Biochemist: The target is a transmembrane protein from Hyphomicrobiales, possibly just one domain: MTQLEYDNIFEAITGDPIEAADLTLRSDLVNTLVAIFKERGWKNADIGAALDIPQSRVSELVRGKIAVLSVQKLFGYLAVLGYRFKPSLDGNHHVVCRVEEKQKEAA

The starting design is an 88-residue minibinder: MSKKEIFEKIAEVAEEIVKEPSEEKIEKMIDLLSQLGGRESHRLVVAFHKAIDEKAPKEELKQVLRHFLKNFPEAREAFKGVLPELNN

The predicted pose of the binder on its target:
Amino acid sequence: MTQLEYDNIFEAITGDPIEAADLTLRSDLVNTLVAIFKERGWKNADIGAALDIPQSRVSELVRGKIAVLSVQKLFGYLAVLGYRFKPSLDGNHHVVCRVEEKQKEAA
Amino acid sequence: MSKKEIFEKIAEVAEEIVKEPSEEKIEKMIDLLSQLGGRESHRLVVAFHKAIDEKAPKEELKQVLRHFLKNFPEAREAFKGVLPELNN
Repeated sequence: MTQLEYDNIFEAITGDPIEAADLTLRSDLVNTLVAIFKERGWKNADIGAALDIPQSRVSELVRGKIAVLSVQKLFGYLAVLGYRFKPSLDGNHHVVCRVEEKQKEAA
Repeated sequence: MSKKEIFEKIAEVAEEIVKEPSEEKIEKMIDLLSQLGGRESHRLVVAFHKAIDEKAPKEELKQVLRHFLKNFPEAREAFKGVLPELNN
């Protein structure tokens, strides 16, 4: 028994596997965005300018307030920063998700 | 702030949350967890935000804190004299 299968916090606090997958993905996407902001040295004003969103929405994003953040919106923010996620079924019938980078320094 | 200082403040706020939960106390916890950074810390931030939105019972808040200690075992020393039931 792997710890990851039973110790995902979202699987522990919701009985709905679709909800748990959604929360996990939202959480991981927000964390990725925050890591990018930190790597680039961006403050909240820089984030708002780069994503063209108000400071209140920046605050929600960096605080991980996922009730107002959809997976669609989060992928949109990543796309603005130059990252695109390409899910597909490969030639061996495995579902894969590739990440394409246009420009790491696009800001 | 050092990682050890963050863990000590987390333990202090965790005791406050377990004694009497409030949105303000959980927001303090979220700020501290955000300073740790990383995927596991961020998943806990999200779980606490969900707990605020749903007015989660104290037992769920304890579960989130227990998960924190599982992912950050160095913090267990700060919790020993404060919330020993979570260190198991």

How does it sit?

Structural biologist: Its third helix lies across the target's Phe10, Leu23, Ser27 and Ile66, while its fourth meets the target's Asp7, Ile9 and Ile13. Every structure and binding effect here is computed, not measured.

Biochemist: Does mutating the binder's His67 to Lys leave binding intact?

Structural biologist: No, it severely impairs predicted binding. His67, on helix 4, rests against the target's Asp7 and Ile9 and hydrogen-bonds to the Asp7 backbone. Lysine may not reproduce that fit, but the mutant cannot be placed reliably.

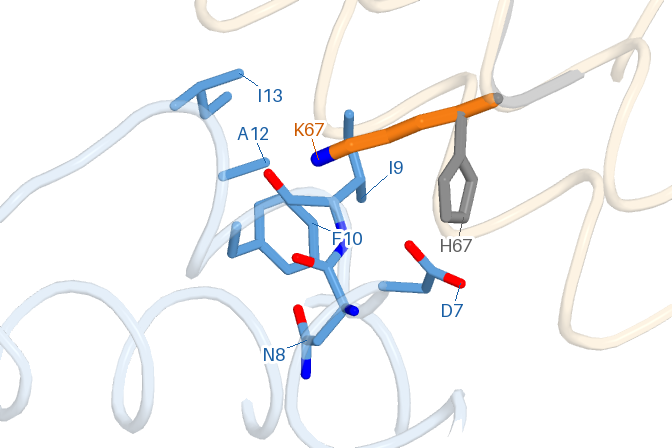
His67 to Lys, overlaid on the earlier pose, with the old side chain gray, the new orange, and target residues including Asp7 and Ile9 blue. Throughout, dashed lines are the polar contacts of just the one model drawn; the text goes by what most predictions agree on, which may be fewer bonds.

Biochemist: Any binding penalty from His42 to Phe with His49 to Asn?

Structural biologist: None; it's a predicted bonus, and both helix 3 mutations carry forward. Phe42 keeps the target's Val30 and Asn31 and trades Ser27 for Gly64. Asn49 retains a hydrogen bond to the target's Arg63 backbone and adds one to Gly64. Either mutation could be responsible.

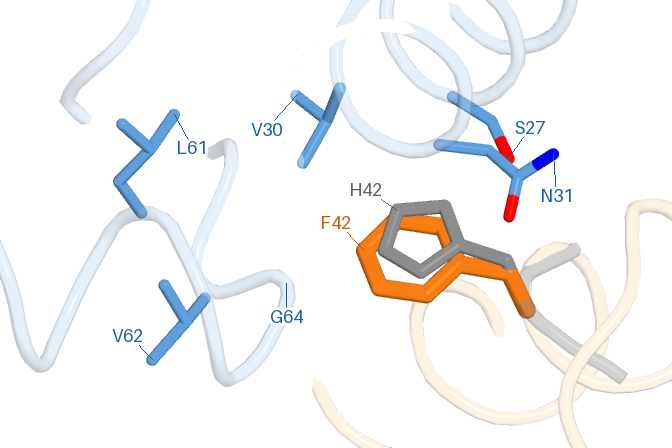
His42 to Phe, with target Ser27, Val30, Asn31 and Gly64.

Biochemist: Does Ala47 to Met make a better or worse binder?

Structural biologist: A worse one than the best design so far, by prediction. Alanine touches the target's Ile9; methionine also reaches Phe10 and Ile13, but the binder's Asn49 loses its bond to target Gly64. The bulk may nudge helix 3 out of place.

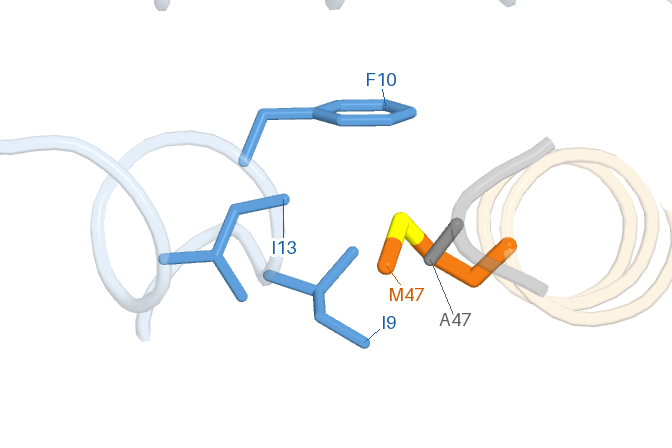
Ala47 to Met, with target Ile9, Phe10 and Ile13.

Biochemist: Would ordering Gln63 to Ile give me a better binder?

Structural biologist: Yes, a better one is predicted, and Ile63 is kept. Glutamine, on helix 4, leans on the target's Ala12, whereas isoleucine only grazes Ile9, Ala12 and Ile13. That patch may prefer a nonpolar neighbour, though such faint contacts explain little.

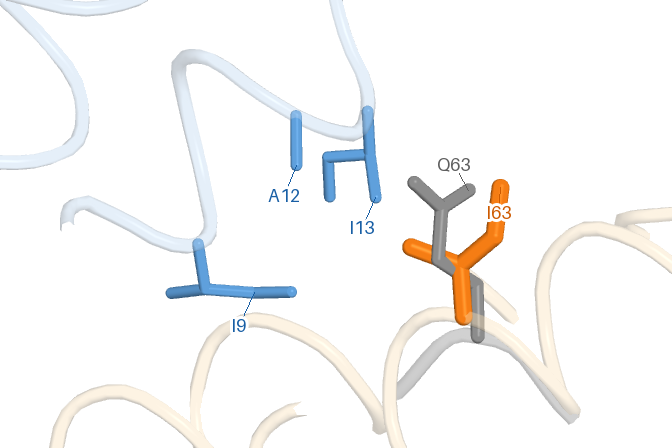
Gln63 to Ile, with target Ile9, Ala12 and Ile13.

Biochemist: Does Glu27 to Asp do anything to binding at all?

Structural biologist: Not really, it's modelled as neutral, so Glu27 stays. From helix 2, glutamate forms salt bridges with the target's Arg63 and Lys65. The shorter aspartate scarcely reaches them, suggesting those bridges add little.

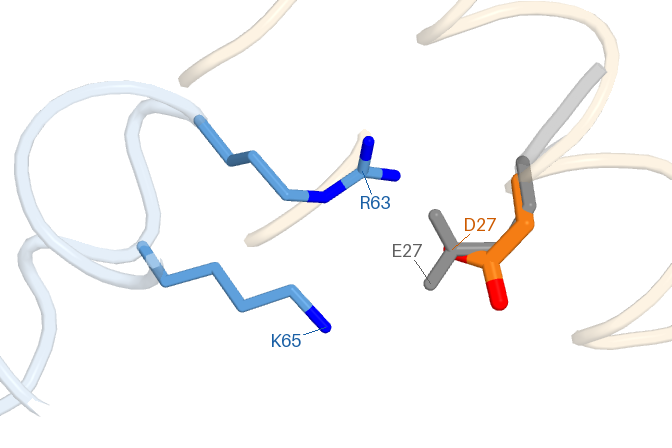
Glu27 to Asp, with target Arg63 and Lys65.

Biochemist: Does Glu27 to Asp with Phe42 to Trp leave binding intact?

Structural biologist: Yes, predicted binding is essentially untouched, and neither is kept. This time aspartate makes both salt bridges. Tryptophan holds the target's Val30 and Asn31, exchanging Ser27 and Gly64 for Val34, Val62 and Arg63, with no evident net benefit.

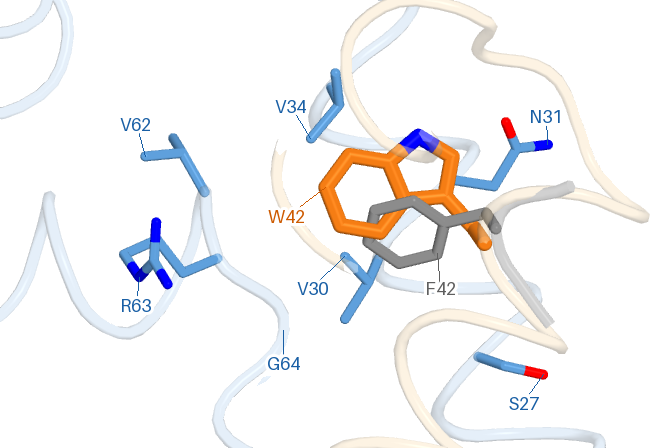
Phe42 to Trp, with target Val30, Asn31, Val34, Val62 and Arg63.

Biochemist: Any penalty from Lys50 to Arg?

Structural biologist: None predicted, and no bonus either. Both side chains reach from helix 3 to the target's Leu23. Arginine adds a salt bridge to target Glu19, perhaps offset by the cost of shedding water. Lys50 stays.

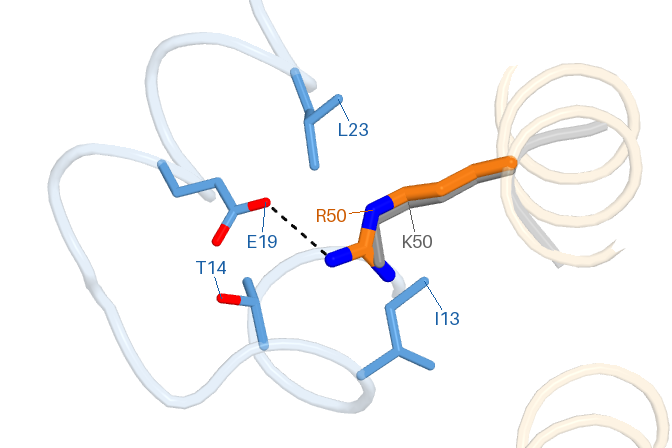
Lys50 to Arg, with target Glu19 and Leu23.

Biochemist: Is the binder better or worse with Asn49 to Asp?

Structural biologist: Far worse, in the prediction. Asparagine hydrogen-bonds to the target's Lys65 and the backbone of Arg63 and Gly64. Aspartate gains a salt bridge with that lysine but loses the backbone bonds, probably because it has no amide hydrogens to donate to carbonyls.

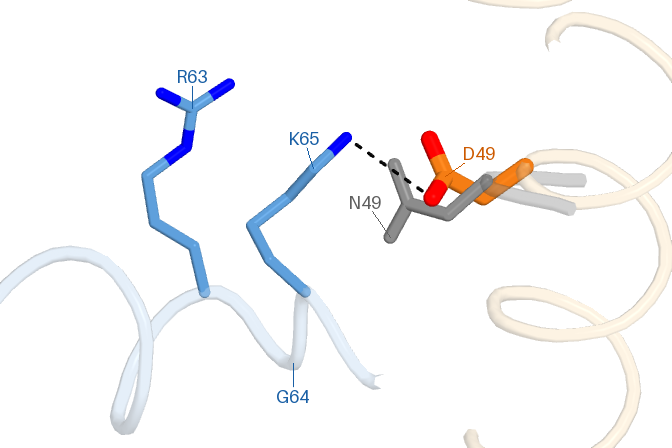
Asn49 to Asp, with target Arg63, Gly64 and Lys65.

Biochemist: Would ordering Lys70 to Asn improve on what I have?

Structural biologist: No, an equivalent binder is expected, so Lys70 remains. Its salt bridge from helix 4 to the target's Asp7 disappears, and asparagine finds no lasting partner, so that bridge seems dispensable.

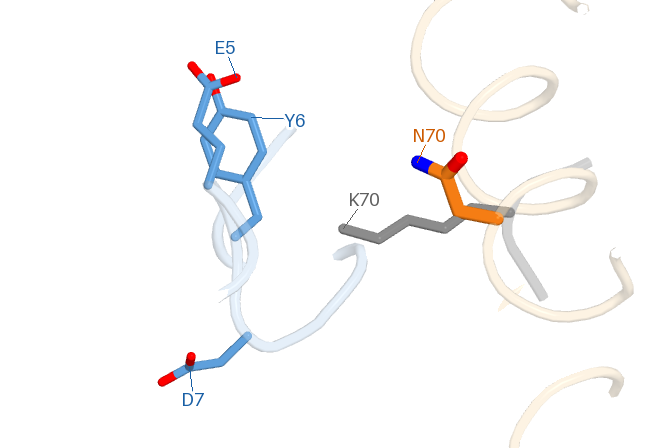
Lys70 to Asn, with target Glu5, Tyr6 and Asp7.

Biochemist: Does Leu65 to Phe affect binding at all?

Structural biologist: Yes, it weakens predicted binding. Neither residue at this helix 4 position touches the target consistently, and the binder's His67 even gains contact with target Asn8. The contacts don't explain the loss.

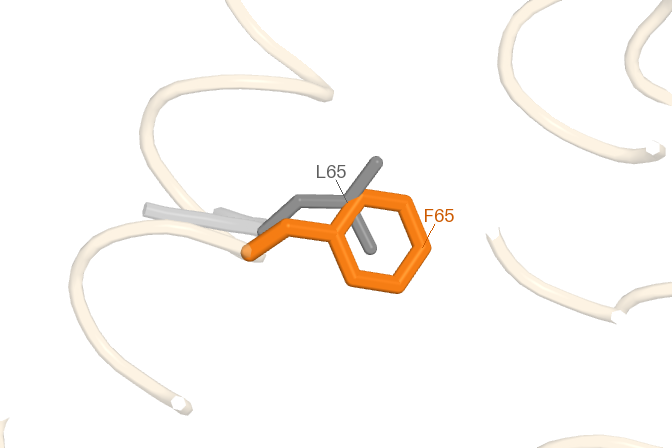
Leu65 to Phe, with no target residue near enough to draw.

Biochemist: Does Arg39 to Thr with Lys50 to Met leave binding intact?

Structural biologist: No, the pair impairs modelled binding. Arg39, on helix 3, lies against the target's Asp28, which threonine only brushes. Met50 keeps the target's Leu23 and adds Phe10 and Ile13, while the binder's Glu60 loses that isoleucine. Neither mutation can be blamed alone.

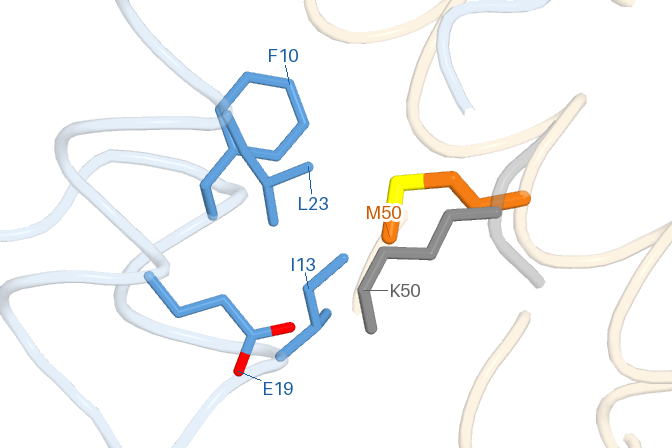
Lys50 to Met, with target Phe10, Ile13 and Leu23.

Biochemist: Any penalty from returning Phe42 to His?

Structural biologist: Yes, a predicted penalty. Histidine gains a hydrogen bond to the target's Ser27 backbone but gives up Val30 and Gly64. This mutant isolates Phe42 as a contributor, probably through nonpolar packing.

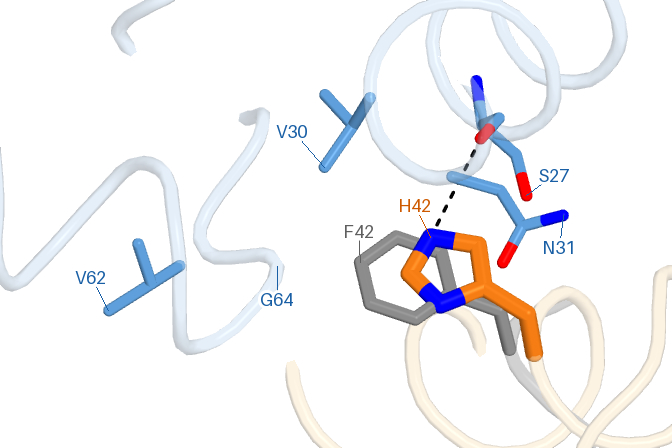
Phe42 to His, with target Ser27, Val30, Asn31 and Gly64.

Biochemist: Does Ser34 to Leu make a better or worse binder?

Structural biologist: A better one, as computed, and it becomes the best design so far. Serine, on helix 2, has no stable target partner, while leucine lies against the target's Arg63, plausibly along its hydrocarbon stem. The binder's Leu44, Val46 and Lys70 also pick up target Ile9, Gly64 and the Tyr6 backbone, respectively.

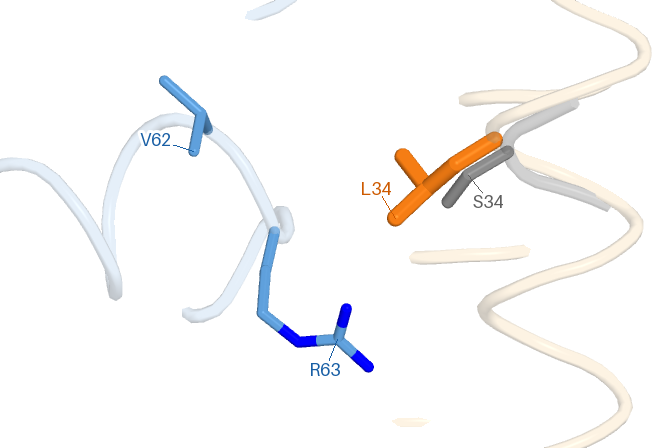
Ser34 to Leu, with target Val62 and Arg63.

Biochemist: Would ordering Lys50 to Arg on this background give me a better binder?

Structural biologist: No, an equivalent one is predicted, and lysine stays. Arginine again pairs with the target's Glu19, now leaving Leu23, and the binder's His67 bonds to the target's Tyr6 backbone. The changes may cancel out.

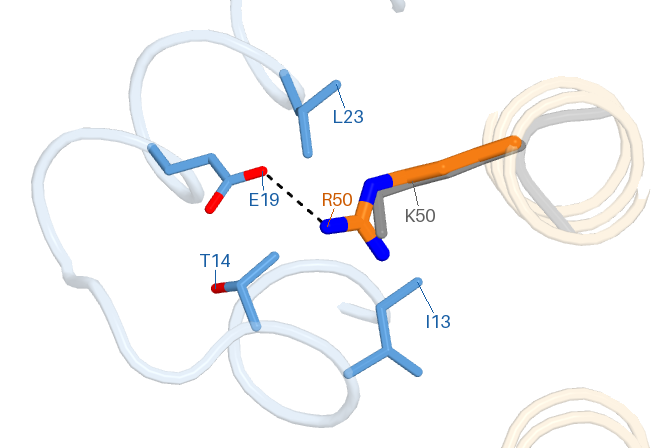
Lys50 to Arg, with target Ile13, Thr14, Glu19 and Leu23.

Biochemist: Does Arg39 to Gln with Phe42 to Ser do anything to binding?

Structural biologist: Yes, it's predicted to weaken it. Gln39 preserves contact with the target's Asp28. Ser42 bonds to the target's Ser27 backbone but loses Val30 and Gly64, as histidine does. That makes the missing ring a suspect, though glutamine may contribute.

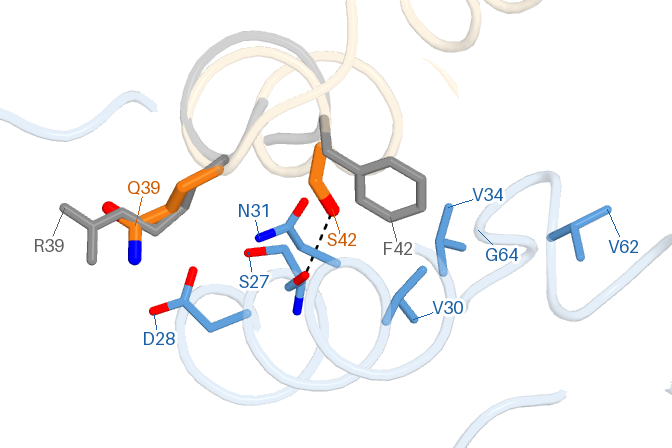
Phe42 to Ser and Arg39 to Gln, with target Ser27, Asp28, Val30 and Asn31.

Biochemist: Does Val46 to Asn leave binding intact?

Structural biologist: No, predicted binding falls sharply. Valine, midway along helix 3, nestles among the target's Phe10, Ser27, Gly64 and Ile66. Asparagine loses the glycine and hydrogen-bonds to the serine, which probably cannot repay burying an amide beside nonpolar side chains.

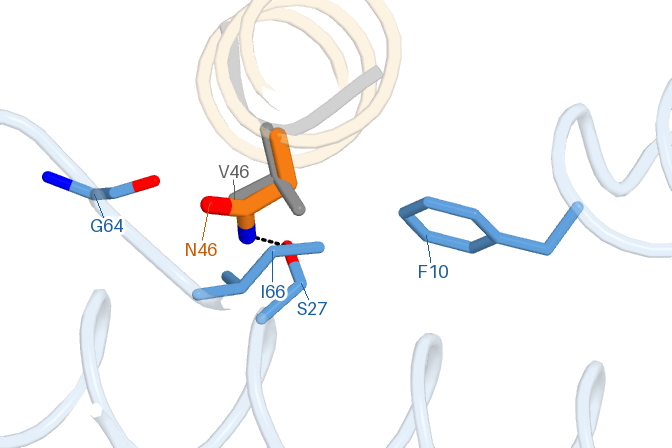
Val46 to Asn, with target Phe10, Ser27, Gly64 and Ile66.

Biochemist: Any penalty from Phe42 to Tyr?

Structural biologist: None computed, and no bonus, so Phe42 stays. Tyrosine keeps the target's Val30 and Asn31, swaps Gly64 for Val34, and hydrogen-bonds to the Val62 backbone. As with tryptophan, a large ring covering target Val30 seems sufficient.

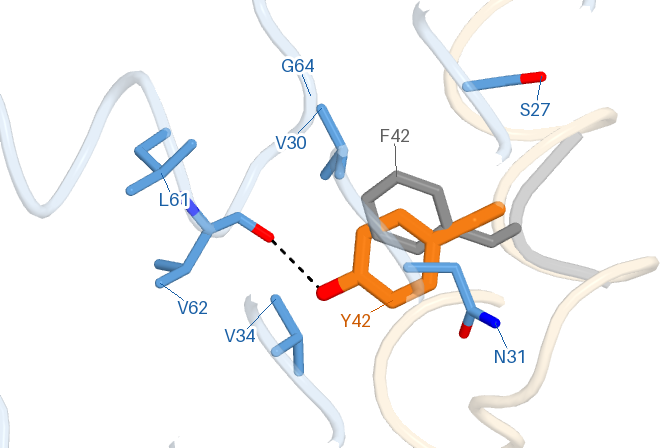
Phe42 to Tyr, with target Val30, Asn31, Val34 and Val62.

Biochemist: Which design comes out best overall?

Structural biologist: The one combining Ser34 to Leu, His42 to Phe, His49 to Asn and Gln63 to Ile, predicted to bind far better than the start: MSKKEIFEKIAEVAEEIVKEPSEEKIEKMIDLLLQLGGRESFRLVVAFNKAIDEKAPKEELKIVLRHFLKNFPEAREAFKGVLPELNN

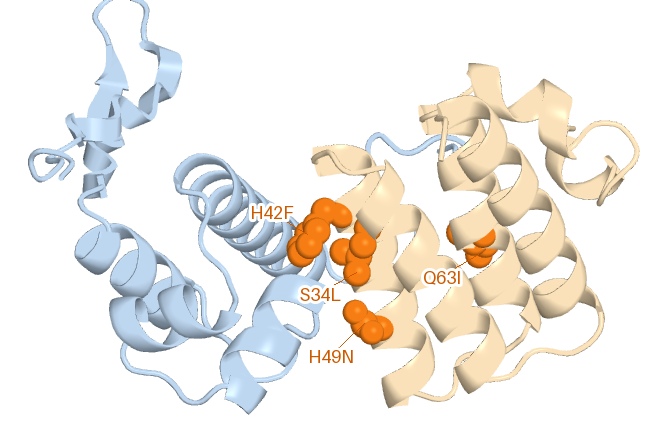
The final complex, with the target pale blue, the binder pale orange, and side chains that differ from the start as orange spheres.

Biochemist: So what does this target want from a binder?

Structural biologist: The predictions favor an interface built on helix 3. That means a large aromatic at binder position 42 over the target's Val30 and Asn31, a nonpolar valine at 46 against the target's Phe10 and Ile66, and a hydrogen-bond donor such as asparagine at 49 for the target's Arg63 and Gly64 backbone. On the flanking helices, they favor leucine at 34 against target Arg63, with isoleucine at 63 and histidine at 67 near target Ile9.

They disfavor histidine at binder position 42, and possibly serine, along with asparagine at 46, aspartate at 49, lysine at 67, and the bulkier methionine at 47 or phenylalanine at 65. Adjusting salt bridges at 27, 50 or 70 changes little, so the predictions put well-fitted nonpolar packing and the backbone bonds from position 49 ahead of extra charge pairs.